The target is a DUF1090 domain-containing protein from Providencia.

Target sequence: MKKVISVLMCSGLLTLTSHAFATTDSCEDQKKDIEAKLAIATQYSNTSEQVRLQKALDNVNTYCTESRQLNRAEQNLKKKERKVKQKELNLEDAKDELAEAKLDGRQDRVSKKERKVKEKTLDLEEAQDELKQAQEDYKKLNN

Starting binder: NSEEEEEKLKELRKIANKLEDILESYMESPIQVPELDEADKELNKLMEEIESGEYSAEDLFKKYNKIVRKVYSTYEKQLKELEELAQ

Modelled complex:
């Protein structure tokens, strides 16, 4: 039982930050952002936030390297490229199903497949936007 | 046979995608855990190998299981450290 709960809880704990962090930011930028947030937490005596941010700062100081961040950006880029290709295949499949439904001449099936094509088109557009962001992130680090 | 093999690869792709979503949450955080970075790199390679058609489903499932165990054991370790800080 705890195995499933632990994975979900750890995942949530690792993402408890505001999502303002990008895992592909340089180590210096991550450190600056954490230090700025820590100063704010200290100003408002937010002790729980101070502890969390200090742990994040210690972690970055201990483990973050420029080569690790470049590798993270590269892995993210590969992931987004693969996701775009998968969404392209999913859209192609949906278009084939629509063409088959049109040959069958059943309007209820045509309407259903048209909605599926629109859904897969939106999925592809989202993946393409994410790929564009990953390309920009990689380029920023690969100076 | 090749049809049964193909179905096994389809199922492996589904569960590997779920693991990738979990690791994506980690990769979006500022927390650095070297073992999870390694697992992410290994999973990306596994996903490429699934699409290549060059490997048996059995071999790929073995690689998937190793990655899952690394992710799970790493998360369990991180949770225990967090519990110790809360004492």
């Amino acid at each position: 039982m705890k195995k499933v709960i632990s994975v979900l809880m750890c995942s949530g704990l690792l993402t408890l930050t505001s999502h303002a962090f990008a895992t592909t930011d340089s180590c210096e930028d991550q450190k600056k952002d954490i230090e700025a947030k820590l100063a704010i937490a200290t100003q408002y005596s937010n002790t729980s936030e101070q502890v969390r941010l200090q742990k994040a700062l210690d972690n970055v100081n201990t483990y973050c390297t420029e080569s690790r961040q470049l590798n993270r950006a590269e892995q993210n880029l590969k992931k987004k490229e693969r996701k775009v290709k998968q969404k392209e295949l999913n859209l192609e499949d949906a278009k084939d199903e629509l063409a088959e439904a049109k040959l069958d001449g059943r309007q209820d099936r045509v309407s259903k497949k048209e909605r599926k094509v629109k859904e897969k088109t939106l999925d592809l557009e989202e993946a393409q936007d994410e790929l564009k962001q990953a390309q920009e992130d990689y380029k920023k680090l690969n100076n | 046979n090749s049809e049964e093999e193909e179905e096994k690869l389809k199922e492996l792709r589904k569960i590997a995608n779920k693991l990738e979503d979990i690791l994506e949450s980690y990769m979006e955080s500022p927390i650095q855990v070297p073992e999870l970075d390694e697992a992410d790199k290994e999973l990306n390679k596994l996903m490429e190998e699934i699409e290549s058609g060059e490997y048996s489903a059995e071999d790929l499932f073995k690689k998937y299981n190793k990655i899952v165990r690394k992710v799970y054991s790493t998360y369990e370790k991180q949770l225990k450290e967090l519990e110790e800080l809360a004492q």

All structures and binding effects described here come from computation, not from measurement.

## Round 1

What does N44D/Y72M do to the starting binder, whose Asn44 hydrogen-bonds to target Gln75 and Arg82 and whose Tyr72 rests on target Val7?

The modelled interface deteriorates sharply, with no reliable placement for the binder, so the starting design remains the incumbent. Aspartate lacks asparagine's ability to donate a hydrogen bond to the backbone of target Gln75, which may matter, though Y72M could share the blame.

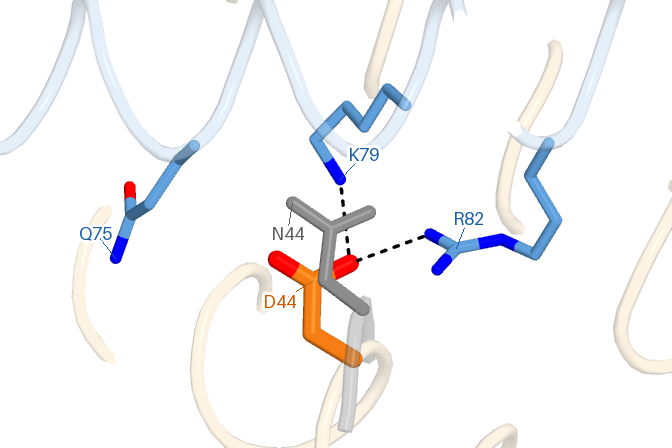
N44D beside target Gln75, Lys79 and Arg82, with the old side chain gray, the new one orange and target residues blue. These views use one predicted model apiece and draw its polar contacts as dashes; only those that persist from model to model count as bonds in the text.

## Round 2

Binder Glu20 forms a salt bridge with target Arg82 and touches Lys79, while binder Ile31 contacts target Ala56 and Arg72. How does E20Q/I31L fare?

Predicted affinity decreases, and the incumbent stays. Leu31 keeps the old contacts and adds target Thr17, but neutral Gln20 gives up the salt bridge, a plausible cost beside two basic residues.

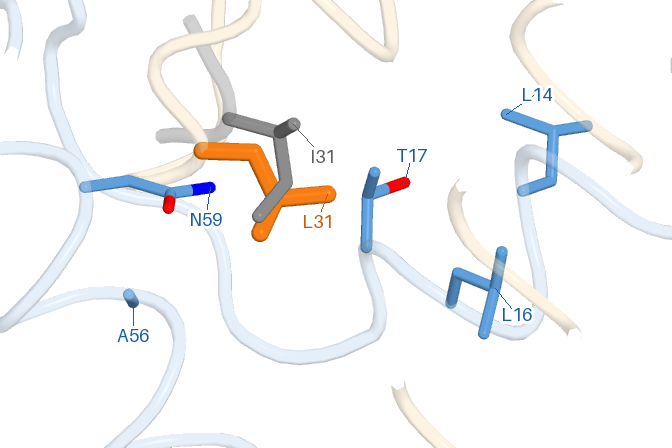
I31L near target Thr17, Ala56 and Asn59.

## Round 3

What about E24Q/S29Y? Binder Glu24 pairs with target Lys80 and Lys83 but lies close to Glu130, and binder Ser29 grazes target Thr23 and Arg72.

The pair is predicted to boost binding and is carried forward. In a shifted pose, Gln24 hydrogen-bonds to target Lys79 and Tyr29 lies against target Leu13 and Leu14. The ring's added nonpolar contact may help, as may relief from charge repulsion.

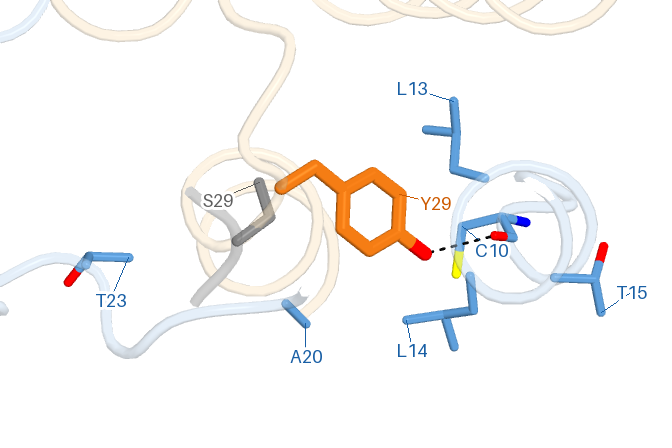
S29Y near target Leu13, Leu14 and Thr23.

## Round 4

Binder Leu19 has no lasting contact, Gln24 bonds to target Lys79, and Val68 brushes target Ser6. Where does L19E/Q24S/V68N lead?

By the model, this variant is far less likely to bind, and it is dropped. The binder docks differently, with Ser24 out of contact and Asn68 on target Leu16. Making two hydrophobic residues polar may disturb the binder's own helical packing.

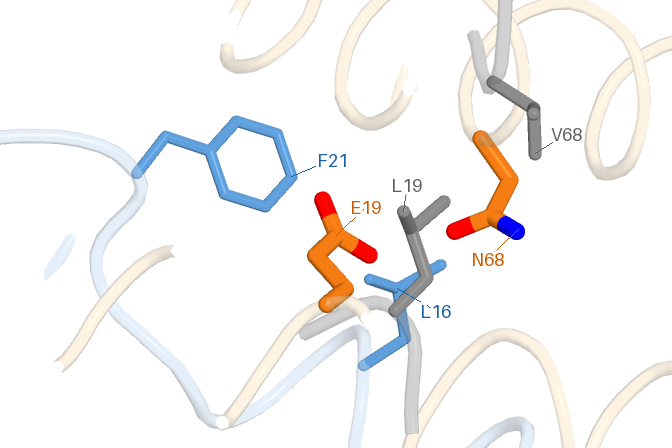
V68N and L19E near target Leu16 and Phe21, with the old binder overlaid on the new pose.

## Round 5

How does E20Q/I31N/Y75F turn out? Binder Glu20 pairs with target Arg82, Ile31 leans on target Lys55 and Ala56, and Tyr75 contacts target Cys10 and Leu13.

The modelled interface deteriorates, so the incumbent holds. Asn31 finds target Gln30, Asn59, Val60 and Cys64, but Phe75 loses contact and Gln20 offers target Arg82 only a hydrogen bond. Removing the charge at position 20 is again a suspect.

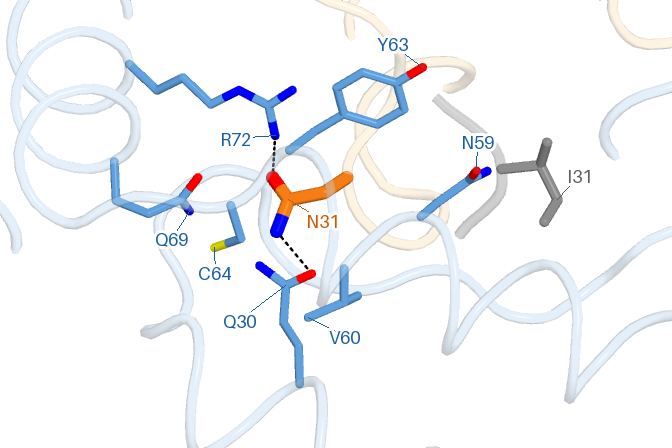
I31N near target Gln30, Asn59, Val60 and Cys64, with the old binder overlaid on the new pose.

## Round 6

On the binder's second helix, Lys41 touches target Gln75, while Glu48 and Glu51 have no steady partner. What comes of K41V/E48D/E51F?

Predicted affinity increases, giving a new incumbent. The pose shifts, Val41 keeps the contact, Asp48 forms a salt bridge with target Arg82, and Phe51 just reaches target Gln86. Gaining that bridge and shedding a positive charge opposite a basic helix could both contribute.

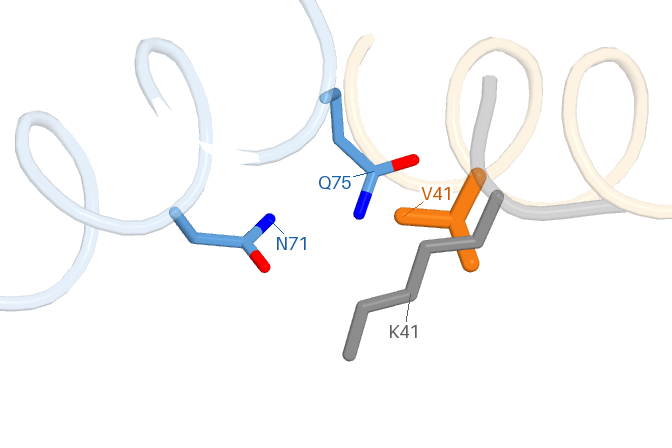
K41V beside target Asn71 and Gln75.

## Round 7

What happens with E7A/R13S/E20D/I22E? Binder Glu7 and Ile22 make no steady contact, Arg13 skims target Gln86, and Glu20 pairs with target Arg82.

The modelled interface improves, and all four mutations are kept. Asp20 pairs with target Lys79 instead, while the other three make little or no contact. The benefit may come through the adjusted pose, in which binder Asp37 gains a salt bridge to target Arg68 and binder Phe51 settles onto target Gln86.

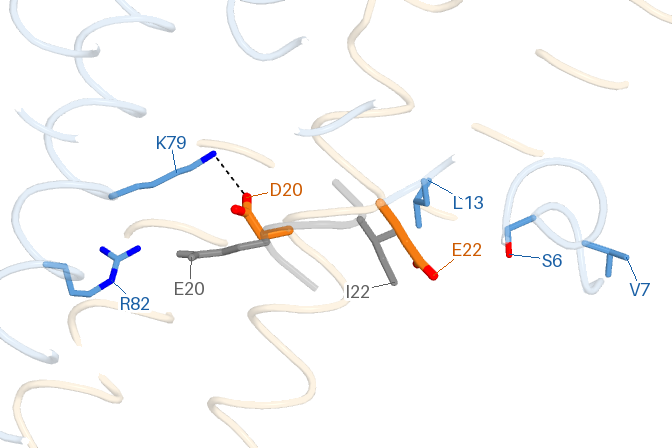
E20D and I22E near target Val7, Lys79 and Arg82.

## Round 8

Binder Gln32 hydrogen-bonds to target Gln30 and Arg68, and binder Asp48 pairs with target Arg82. What is the effect of Q32W/D48Q?

It is predicted to diminish binding greatly and is discarded. Trp32 spreads across target Asn59, Val60, Tyr63, Cys64, Arg68 and Arg72, but the old hydrogen bonds vanish and Gln48 has no partner. Broad packing apparently cannot replace these polar links.

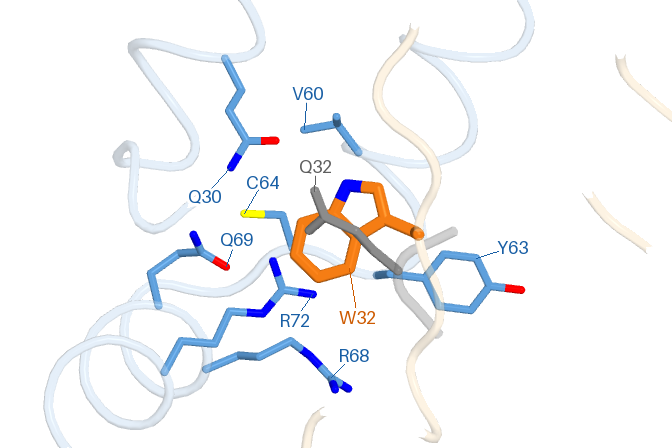
Q32W among target Gln30, Val60, Tyr63, Cys64 and Arg68.

## Round 9

How does the binder respond to D37N/N44D/D48G/E76Q? Its Asp37 pairs with target Arg68 and Arg72, Asn44 bonds to target Gln75 and Arg82, Asp48 pairs with target Arg82, and Glu76 touches target Lys3.

The model finds binding much less likely and offers no dependable pose, so the incumbent stands. The mutations strip charged and hydrogen-bonding partners from the target's basic helix all at once, which probably explains the result without singling out any one.

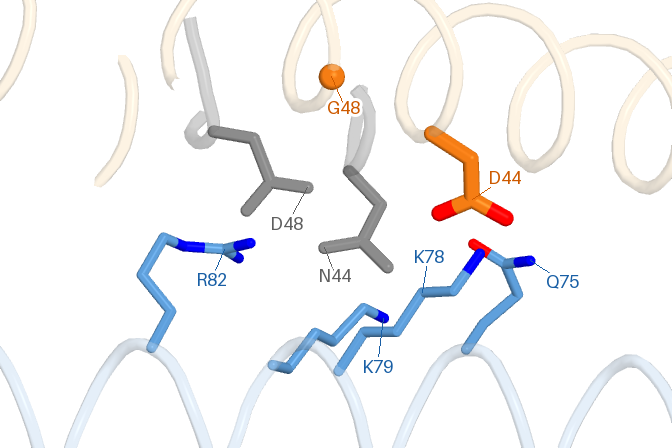
N44D and D48G near target Gln75, Lys79 and Arg82, overlaid on the earlier pose.

## Round 10

Binder Tyr26 and Glu83 lack steady contacts, and binder Ile31 only brushes target Asn59. What does Y26F/I31P/E83K bring?

Predicted affinity decreases steeply, and the set is dropped. Pro31 still brushes target Asn59, and the other two remain out of contact. The pose moves and binder Asp20 loses target Lys79, but the mutated residues' own contacts do not explain why.

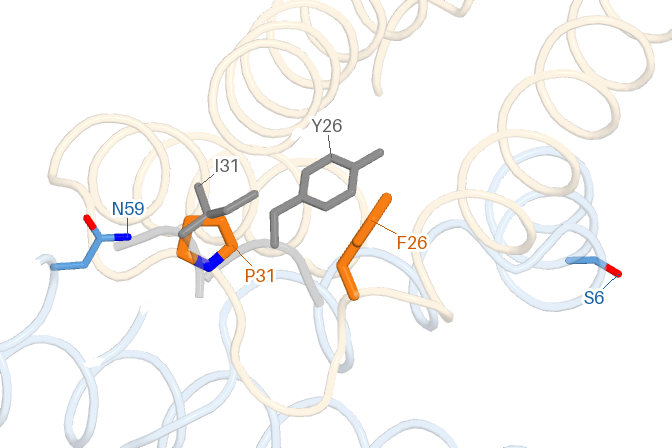
I31P and Y26F near target Ser6 and Asn59.

## Round 11

What follows from Q24E/Y75R, when binder Gln24 lightly touches target Thr23 and Lys79 and binder Tyr75 has no regular partner?

Predicted affinity is about the same, and the incumbent is retained. Glu24 grazes target Thr23 and Arg75 finds no partner, suggesting that both positions are now peripheral. Binder Asp37 loses its bridge to target Arg68 without evident cost.

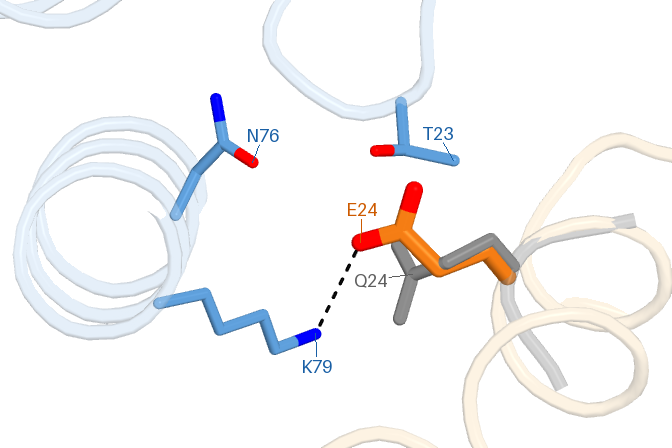
Q24E near target Thr23, Asn76 and Lys79.

## Round 12

Binder Ser13 skims target Gln86, and binder Phe51 now lies across target Arg82, Lys85, Gln86 and Leu89. How does S13R/F51H compare?

The pair is predicted to diminish binding and is not kept. Arg13 has no steady contact. His51 touches target Arg82 and hydrogen-bonds to Gln86, but loses Lys85 and Leu89. A smaller, more polar ring probably covers leucine and the long carbon chains of this patch less well.

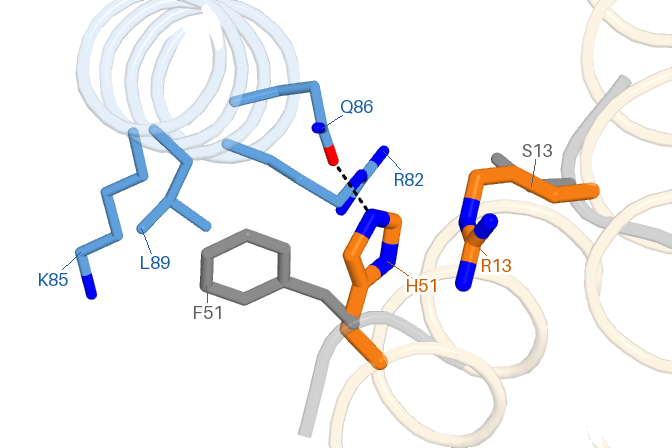
F51H and S13R, with target Arg82, Lys85, Gln86 and Leu89.

## Round 13

What about D40W/V41T, given that binder Asp40 pairs with target Lys79 and binder Val41 rests on target Gln75?

The modelled interface deteriorates, leaving the incumbent in place. Trp40 contacts target Arg72, Gln75 and Asn76, and Thr41 hydrogen-bonds to target Gln75. Those gains seem not to repay the lost salt bridge and binder Asn44's lost bond to the target backbone.

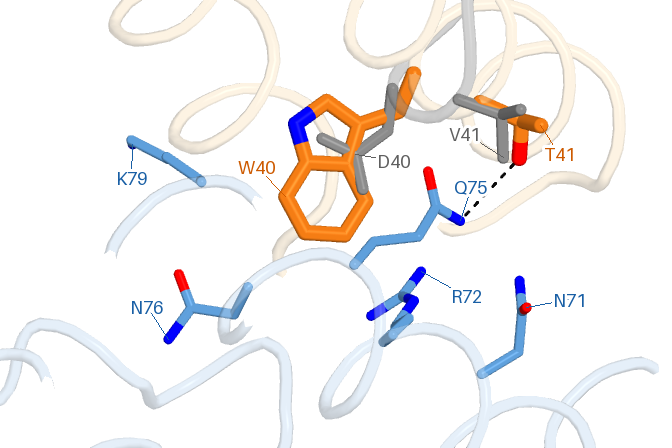
D40W and V41T near target Arg72, Gln75, Asn76 and Lys79.

## Round 14

Binder Val33 grazes target Tyr63, while binder Phe51 covers the patch from target Arg82 to Leu89. Where does V33W/F51D lead?

By the model, the variant is far less likely to bind, and it is set aside. In a different pose, Trp33 makes only glancing contacts and Asp51 pairs with target Arg82. Even beside basic residues, position 51 appears to need a ring's surface more than a charge.

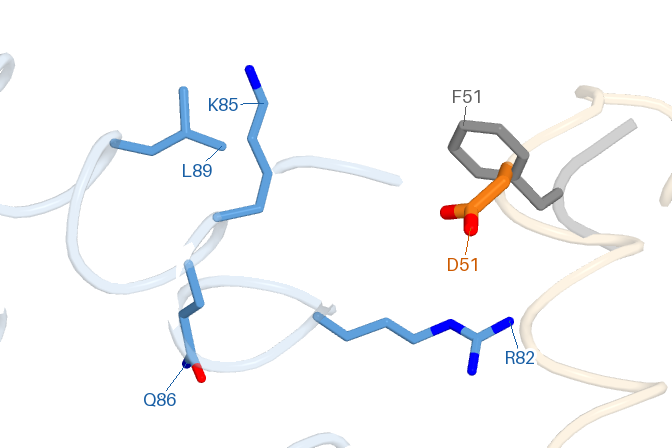
F51D beside target Arg82, Lys85, Gln86 and Leu89.

## Round 15

How does E22Y/V33T/D40M/D48E fare? Binder Glu22 has no steady partner, Val33 brushes target Tyr63, and Asp40 and Asp48 pair with target Lys79 and Arg82, respectively.

Predicted affinity decreases sharply, so the incumbent stays. The binder docks differently, with Met40 on target Phe21, Arg72 and Gln75, and little or no contact from Tyr22 and Thr33. Glu48 hardly reaches target Arg82. Losing both bridges is a likely cause, and side-chain length seems to matter at 48, where the starting glutamate also failed to pair.

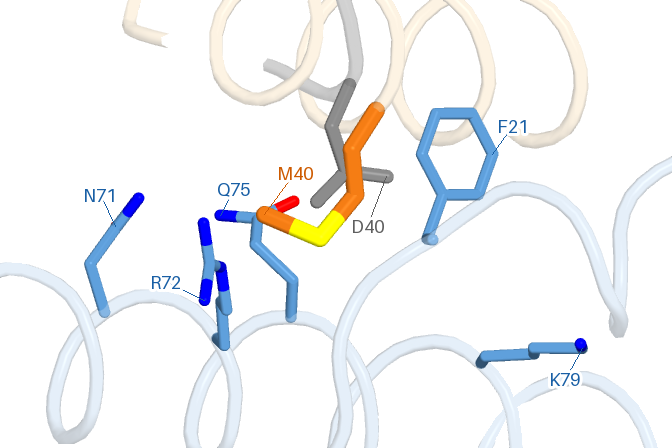
D40M near target Phe21, Arg72, Gln75 and Lys79.

## Round 16

In the binder's loop, Pro30 lightly touches target Arg52, Ala56 and Asn59, and Ile31 brushes target Asn59. What does P30L/I31P do?

It is predicted to boost binding and becomes the incumbent. Leu30 has no steady contact, but Pro31 sits on target Ala56 and makes a backbone hydrogen bond with Asn59, while binder Tyr29 gains target Arg52. Moving the proline may reshape the loop favorably. Context seems important, since I31P accompanied a large loss in round 10, with Pro30 still present and two other mutations.

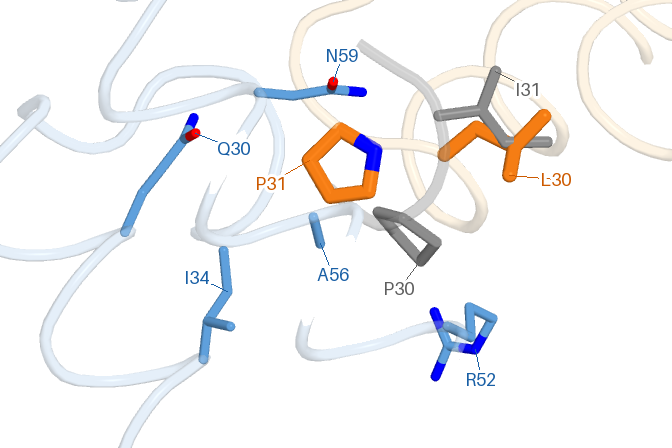
I31P and P30L near target Arg52, Ala56 and Asn59.

## Round 17

What comes of P31K/N44V/D48S? Binder Pro31 contacts target Ala56 and Asn59, Asn44 bonds to target Gln75 and Arg82, and Asp48 pairs with target Arg82.

The modelled interface deteriorates severely, with no trustworthy pose, and the variant is dropped. Valine's side chain cannot hydrogen-bond and serine has no charge, so the hold on target Arg82 probably suffers, while lysine may also loosen the loop.

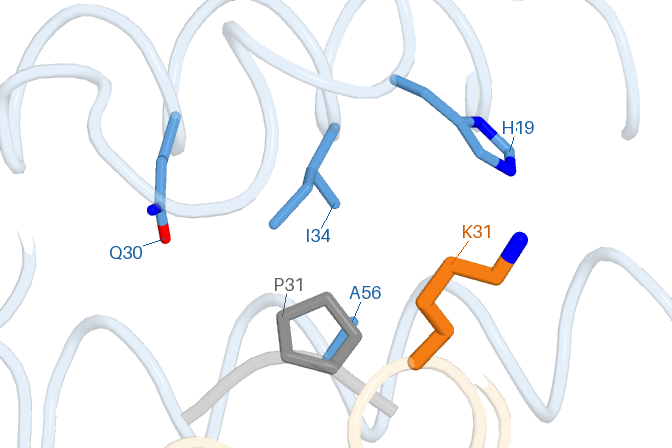
P31K near target His19, Gln30, Ile34 and Ala56, overlaid on the earlier pose.

## Round 18

Binder Val41 touches target Gln75, and binder Phe51 spans target Arg82, Lys85, Gln86 and Leu89. How does V41M/F51S turn out?

The pair is predicted to diminish binding substantially, and the incumbent holds. Met41 preserves its contact, but Ser51 loses the whole patch, and in the shifted pose binder Asp20 no longer pairs with target Lys79. Removal of the ring is the likelier cause.

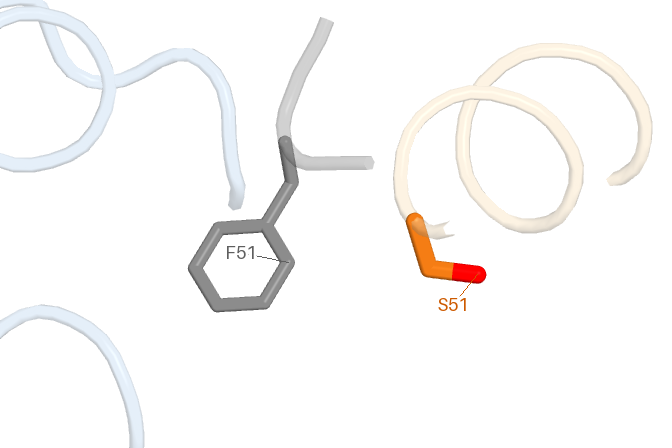
F51S with the old binder overlaid on the new pose, and no target residue near enough to draw.

## Round 19

What is the effect of E28N/P34G/D37W? Binder Glu28 skims target His19, Ala20 and Thr23, Pro34 rests on target Tyr63, and Asp37 pairs with target Arg68 and Arg72.

Predicted affinity decreases, and the mutations are not kept. Asn28 remains marginal, Gly34 loses contact, and Trp37 lies against target Asn71 and Arg72 with no charge to offer. The lost proline packing and salt bridges could each contribute.

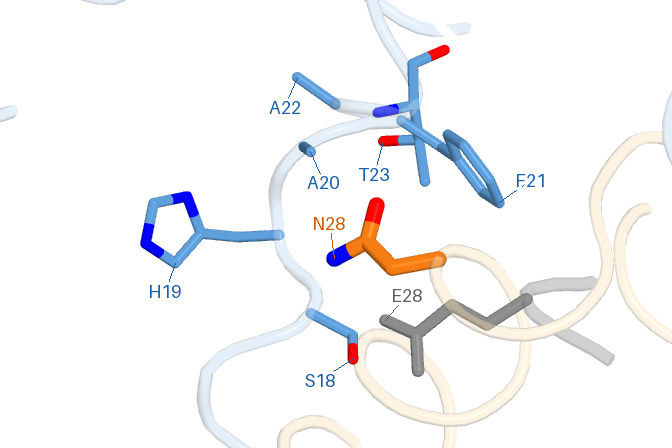
E28N near target His19, Ala20, Phe21 and Thr23.

## The final design

The best design is the one from round 16, which also carries the mutations of rounds 3, 6 and 7. Its modelled interface is confident, and it is predicted to bind far better than the start.

Final binder: NSEEEEAKLKELSKIANKLDDELQSYMEYLPQVPELDEADVELNKLMDEIFSGEYSAEDLFKKYNKIVRKVYSTYEKQLKELEELAQ

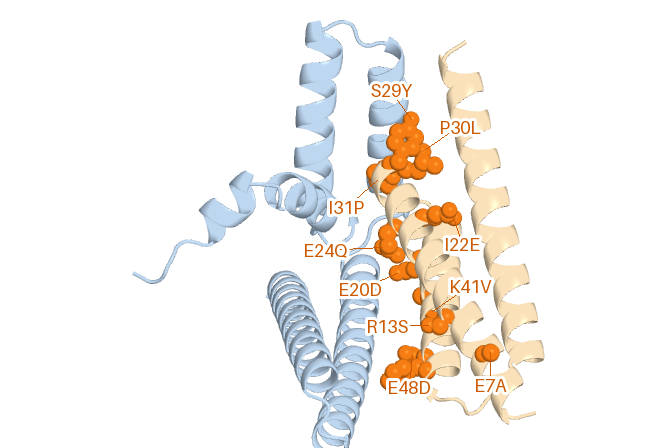
The final complex, with the target pale blue, the binder pale orange and side chains that differ from the start as orange spheres.

What does this target want from a binder? The predictions favor aspartates facing its basic helix: binder Asp37 for target Arg68 and Arg72, Asp20 and Asp40 for target Lys79, and Asp48 for target Arg82. Among them, binder Asn44 supplies hydrogen bonds to target Gln75 and Arg82, and every variant replacing it lacks a reliable pose. Position 51 does best with a large nonpolar ring, phenylalanine, lying across target Arg82 to Leu89.

Around the binder's loop, the model favors Tyr29 against target Arg52, proline at 31 rather than 30 to meet target Ala56, polar Gln32 bonding to target Gln30 and Gln69, and Pro34 on target Tyr63. Binder Glu81, Leu82 and Leu85 add contacts around target Val51 to Lys55.

The predictions argue against neutralizing the paired aspartates, lengthening Asp48, making position 51 small or polar, and trading polar links for bulk at 32, 37 or 40. Because every round combines mutations, these preferences for individual positions remain inferences.